# A nanobody against the edge of Sm D2

An exposed phenylalanine on a β-strand marks this site on small nuclear ribonucleoprotein Sm D2 from Digenea. The binder is a nanobody, numbered sequentially along its chain. Structures and outcomes alike come from structure prediction, and no binding has been measured.

Target: MNKCLVLINCRNNKKLLARVKAFDRHCNMVLENVKEMWTEVPRPGKGKKKSKPVNKDRFISKLFLRGDSVILVLRNPLATAAAPPRP

Starting nanobody: QVQLVESGGGLVQPGGSLRLSCAASGFTFSSYDMGWFRQDPGKEREFVAALNSDGSLAAYADSVKGRFTISRDNAKNTLYLQMNNPKPEDTAVYYCARFRDLYSIDDSSEYDYWGQGTQVTVSS

Folding the sequences together gives this model.
């Protein structure tokens, strides 16, 4: 019943779309069904053409997130967007 | 070196209770998230519960939620699993494990040190 869809911006430039199962007063969290999203810029090798940034994601089923890694928590991200959110 | 030693297993009746202990040594116990897993012979290890380093947050497998409680005493370097209202399907070898500080707390491959296990048998 306390499942809440959130979008979390983390200090390591990753975003987490997840359900919050629990949290404490220090914003440490138990997250479930986590979609972790980030962007990579591949470094070219010798003689290789430069690559454009690539969006990456992965699924994490259960995660402890430390509160000191969190920049911002957006509750109900689909309901708060005036325009489609970035991926 | 890093050692995890489980104890407290044994035979328990349905409706009873049992508390497992895991004594940790060779590392700074209070800095690590920890977990309990269990395994039947010939099967994969199954996640039971995990607890963060200061004991403030726990996660449980659906099959044990509401019946088992994970806890820790960082002053005694000990992790616990309180097993209330055990069922025959809880019969297994129970393992204490140290989380490798990665991501997925219910994935056994994310844990780097394991105890020898303690047998729990729930008679019917």
């Amino acid at each position: 019943m306390n499942k809440c869809l959130v979008l979390i911006n983390c200090r390591n430039n990753k975003k987490l779309l997840a359900r919050v199962k629990a949290f404490d007063r220090h914003c440490n969290m138990v997250l479930e069904n986590v979609k972790e999203m980030w962007t990579e810029v591949p470094r070219p090798g010798k003689g290789k053409k430069k690559s454009k940034p690539v969006n990456k994601d992965r699924f994490i089923s259960k995660l402890f997130l430390r509160g000191d890694s969190v920049i911002l928590v957006l509750r109900n991200p689909l309901a708060t967007a005036a325009a489609p959110p970035r991926p | 070196q890093v050692q995890l030693v489980e104890s407290g297993g044994g035979l328990v009746q349905p409706g009873g209770s049992l508390r497992l202990s895991c004594a940790a040594s060779g590392f700074t116990f209070s800095s690590y998230d920890m977990g309990w897993f269990r395994q039947d012979p010939g099967k994969e290890r199954e996640f039971v519960a995990a607890l963060n380093s200061d004991g403030s947050l726990a996660a449980y497998a659906d099959s044990v939620k509401g019946r088992f409680t994970i806890s820790r005493d960082n002053a005694k370097n000990t992790l616990y699993l309180q097993m209330n209202n055990p069922k025959p399907e809880d019969t297994a070898v129970y393992y204490c494990a140290r989380f490798r500080d990665l991501y997925s707390i219910d994935d056994s491959s994310e844990y780097d040190y394991w105890g020898q296990g303690t047998q729990v048998t729930v008679s019917s």

The nanobody's D33, A50, N52, A59 and I105 surround that phenylalanine, the target's F64. Every substitution is made in the nanobody, and each variant is built on and compared with the baseline, the best design so far.

## The hydrophobic patch and the strand edge

L57Y replaces a CDR2 leucine that rests against the target's A22, F23, N28, M29 and V30. The variant scores far below the baseline. The model finds no reliable placement for it, perhaps because tyrosine is too long and rigid for this patch.

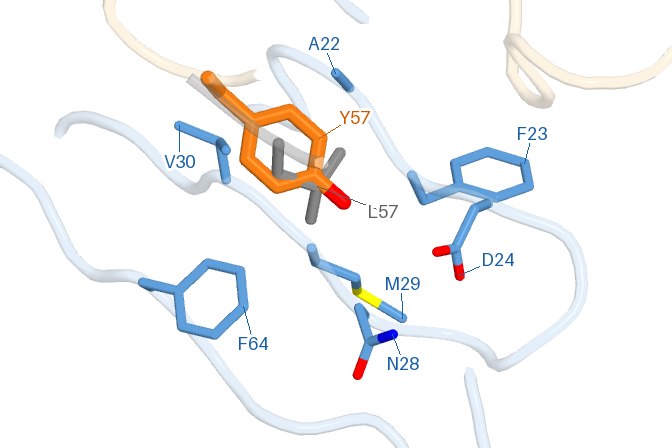
L57Y near the target's A22, F23, N28, M29 and V30, with the old side chain gray, the new one orange and target residues blue. Here and below, any dashes link polar atoms that lie close in one sampled model; the text goes by what most predictions agree on, which may be fewer bonds.

S104V and I105R come together in CDR3. S104 only grazes the target's I60, S61 and K62, while I105 pairs its backbone with K62 and lies against K62 and F64. The pair underperforms badly in silico, leaving the pose uncertain. Arginine beside the target's lysine may be unfavorable, but valine could also be responsible.

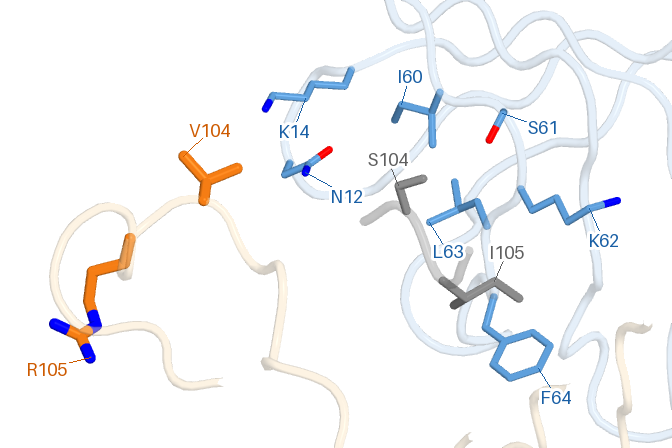
S104V and I105R overlaid on the earlier pose, near the target's I60, S61, K62 and F64.

L102G removes a CDR3 side chain that has no consistent target contact. This variant outperforms the baseline in silico and replaces it. The G102 backbone forms a hydrogen bond with the target's R58, suggesting that a small, flexible residue lets the loop settle closer.

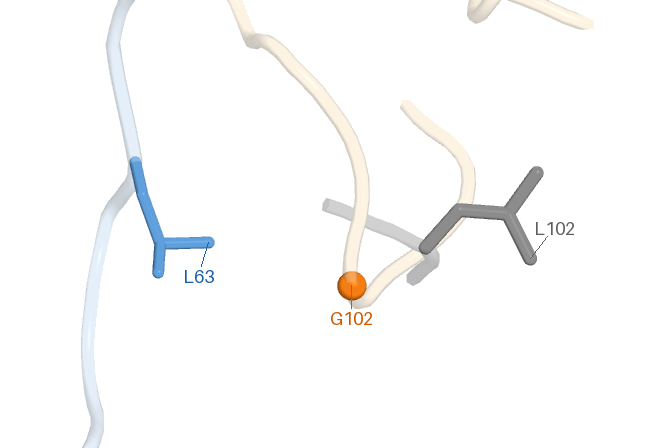
L102G beside the target's L63.

## Around F64 and along CDR3

A59P alters a CDR2 alanine that touches the target's F64. It scores below the baseline, with no dependable pose. Proline lacks an amide hydrogen and restricts the backbone, which may distort this strand of the nanobody.

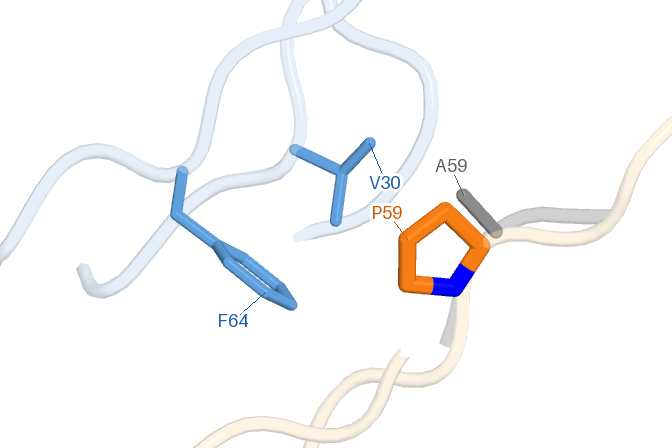
A59P near the target's V30 and F64.

A59V changes the same alanine, alongside S104E, which replaces a serine now hydrogen-bonded to the backbone of the target's S61. The variant underperforms in silico and has no clear placement. Losing the serine hydroxyl could matter, though the two effects cannot be separated.

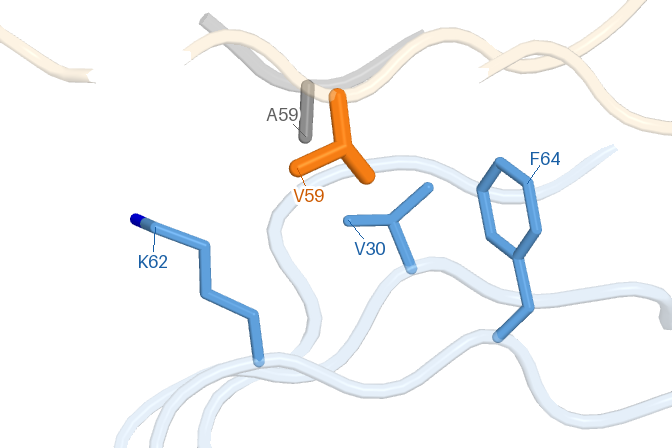
A59V near the target's V30, K62 and F64.

G102W puts the largest side chain where glycine's backbone meets the target's R58. The result falls far below the baseline, and the complex is no longer predicted with confidence. Glycine's advantage over both leucine and tryptophan suggests that bulk obstructs the loop here.

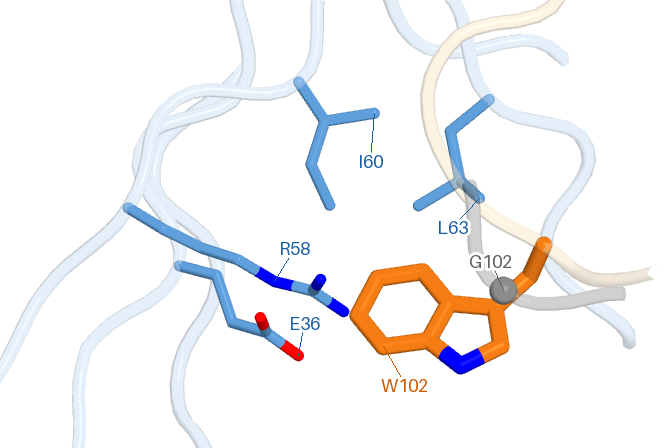
G102W overlaid on the earlier pose, near the target's E36, R58, I60 and L63.

A59F is combined with D106Y in CDR3. The alanine touches the target's F64, and the aspartate hydrogen-bonds to S61 and lies against K62. Together they underperform by a wide margin in silico, with no settled pose. Either ring might crowd the interface.

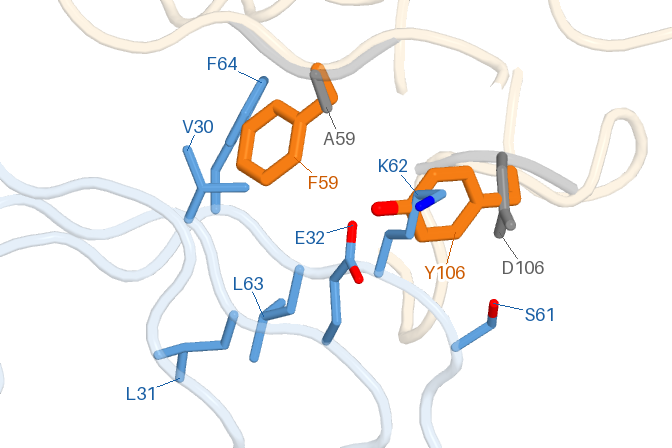
A59F and D106Y overlaid on the earlier pose, near the target's V30, S61, K62 and F64.

## CDR2 and the surface around D24

S56H replaces a serine that touches and hydrogen-bonds to the target's D24. The variant scores about level with the baseline and is not kept. Histidine makes no lasting contact, while the nanobody's Y60 gains a backbone hydrogen bond to the target's K62. The D24 bond may be dispensable, or the new bond may offset its loss.

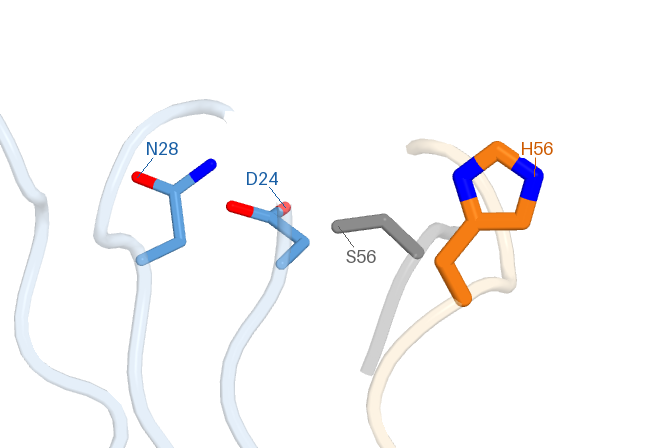
S56H near the target's D24 and N28.

L57S puts a small polar residue in place of the leucine covering the target's A22, F23 and N28 through V30. It scores far below the baseline and cannot be placed reliably. With tyrosine also disfavored, the patch seems to need both leucine's size and its nonpolar surface.

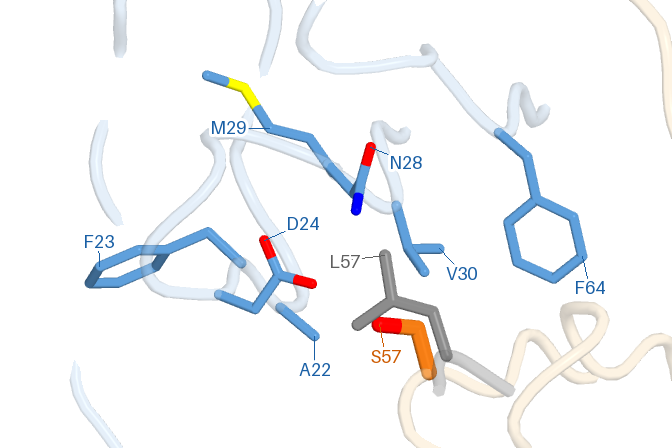
L57S near the target's A22, F23, N28, M29 and V30.

D54S replaces a CDR2 aspartate lying close to the target's equally negative D24. The variant scores above the baseline and is carried forward with L102G. Serine makes no steady contact, so the gain probably comes from relieving charge repulsion.

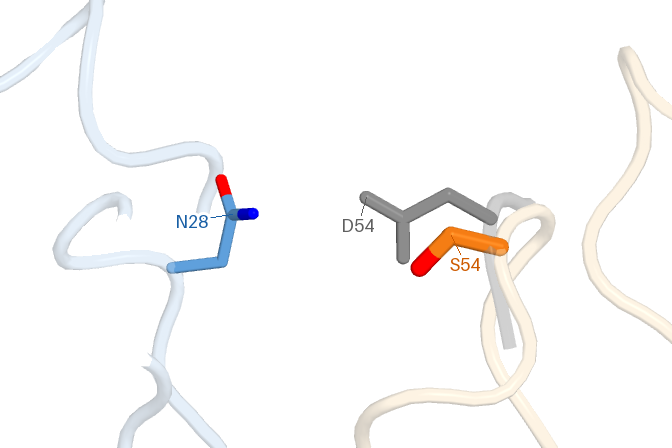
D54S beside the target's N28.

S56R and I105Y change the serine bonded to the target's D24 and the isoleucine against K62 and F64. In silico, the pair underperforms heavily and yields no trustworthy pose. Tyrosine may be too large for the strand edge, but arginine's share is unknown.

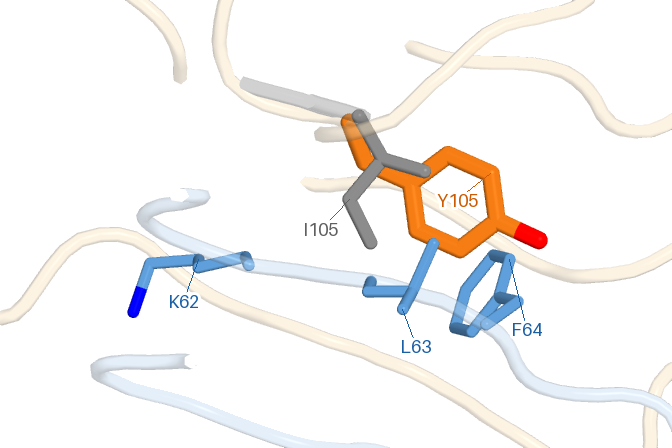
I105Y overlaid on the earlier pose, near the target's K62, L63 and F64.

## The rim of F64 and the R58 flank

A59T again changes the alanine touching the target's F64. It roughly matches the baseline, which stays in place. Threonine contacts both K62 and F64, so a small branched residue appears to fit. Since valine is similar in size, this casts some suspicion on S104E in the earlier pair.

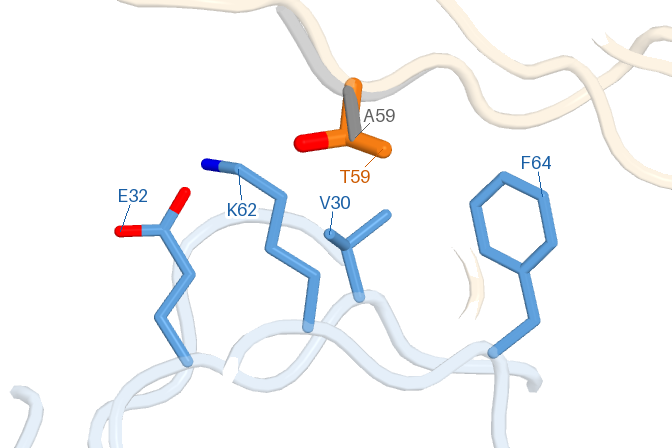
A59T near the target's V30, E32, K62 and F64.

D33G removes a CDR1 side chain that lies against the target's F64. The variant scores below the baseline. Glycine loses the contact, and CDR3 rearranges its interactions: F99 meets the target's F64, G102 pairs with the F64 backbone and D101 reaches R66, while Y103 leaves R58 and I60. The gains apparently do not repay the losses.

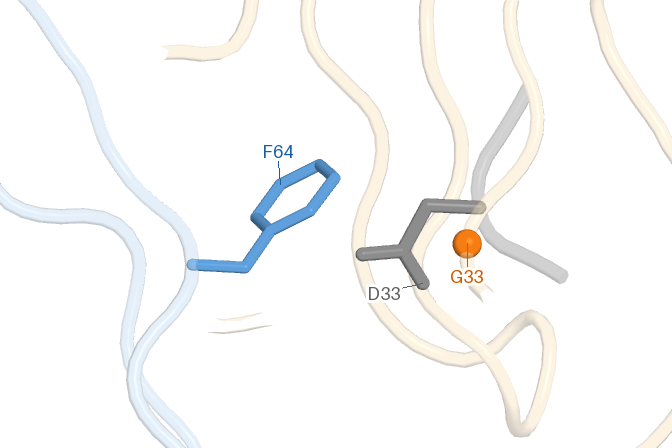
D33G beside the target's F64.

N52Q in CDR2 and I105L both alter residues touching the target's F64, with I105 also pairing with K62. This conservative combination underperforms in silico. Both new residues retain those contacts and leucine adds the target's L63, while the nanobody's S56 sits less closely against D24. These small differences do not clearly explain the decline.

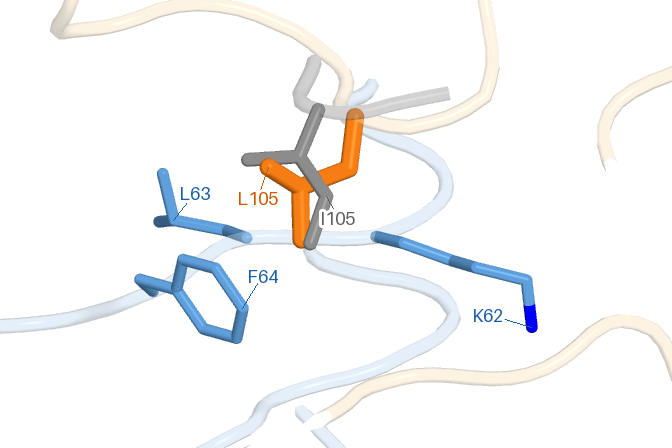
I105L near the target's K62, L63 and F64.

N52Y and A58V replace the CDR2 asparagine against the target's F64 and an alanine that just brushes V30 and F64. The variant scores below the baseline, and the nanobody shifts. Tyrosine reaches the target's N28, L65 and R66 and hydrogen-bonds to the L65 backbone, while valine makes no stable contact. The nanobody's D33 gains a salt bridge with R66, but both it and A50 leave F64. Disturbing the fit around that ring may cost more than the new contacts supply.

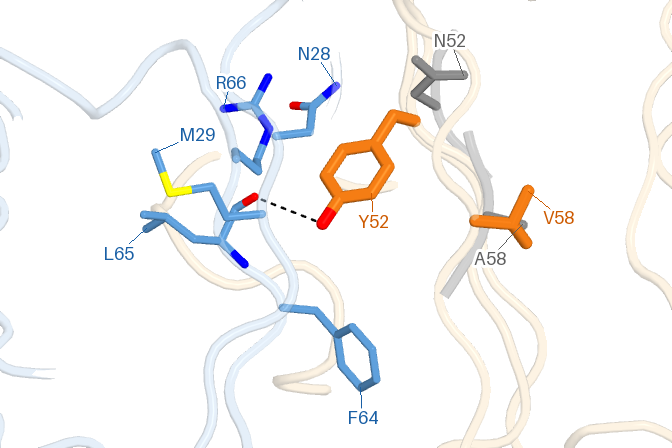
N52Y and A58V near the target's N28, F64, L65 and R66, with the old binder overlaid on the new pose.

F99L and Y103E both lie in CDR3, where F99 has no regular target contact and Y103 rests on the target's R58 and I60. The pair outperforms the baseline in silico and is kept. E103 forms a salt bridge with R58, the G102 backbone regains its hydrogen bond to that arginine, and L99 grazes F64. The nanobody's F47 loses contact with K62. Charge pairing is a plausible cause, although neither substitution is tested alone.

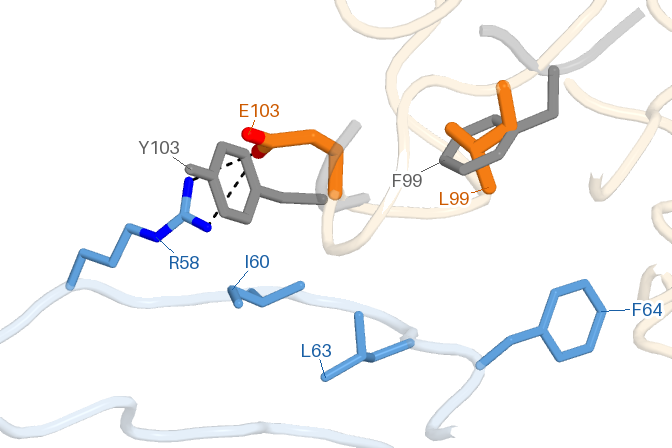
F99L and Y103E near the target's R58, I60, L63 and F64.

## The whole interface

The best design carries D54S, F99L, L102G and Y103E. It scores far above the starting nanobody, and its predicted interface is moderately confident.

Final nanobody: QVQLVESGGGLVQPGGSLRLSCAASGFTFSSYDMGWFRQDPGKEREFVAALNSSGSLAAYADSVKGRFTISRDNAKNTLYLQMNNPKPEDTAVYYCARLRDGESIDDSSEYDYWGQGTQVTVSS

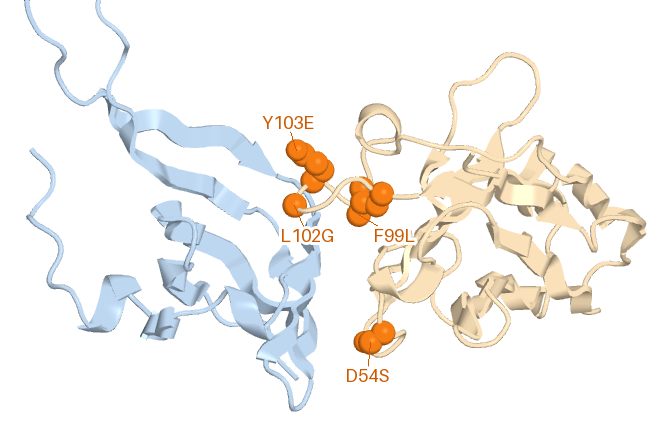
The final complex, with the target pale blue, the nanobody pale orange and the changed side chains as orange spheres.

The predictions favor a binder that surrounds the target's F64 with modestly sized side chains, here D33, A50, N52 and I105, and fills the patch around A22 and V30 with leucine at position 57. They favor retaining I105's backbone pairing with the target's K62 and the hydrogen bonds from S104 and D106 to S61, although those binder positions are only changed in combination.

Near the target's R58, the preferred arrangement is glycine at binder position 102 and probably an acidic residue at 103. Near D24, neutral serine at 54 is favored over a second negative charge. Position 56 tolerates histidine, and 59 tolerates threonine. The predictions argue against proline at 59, glycine at 33, bulk at 102 and tyrosine or serine at 57, and more tentatively against large side chains around F64.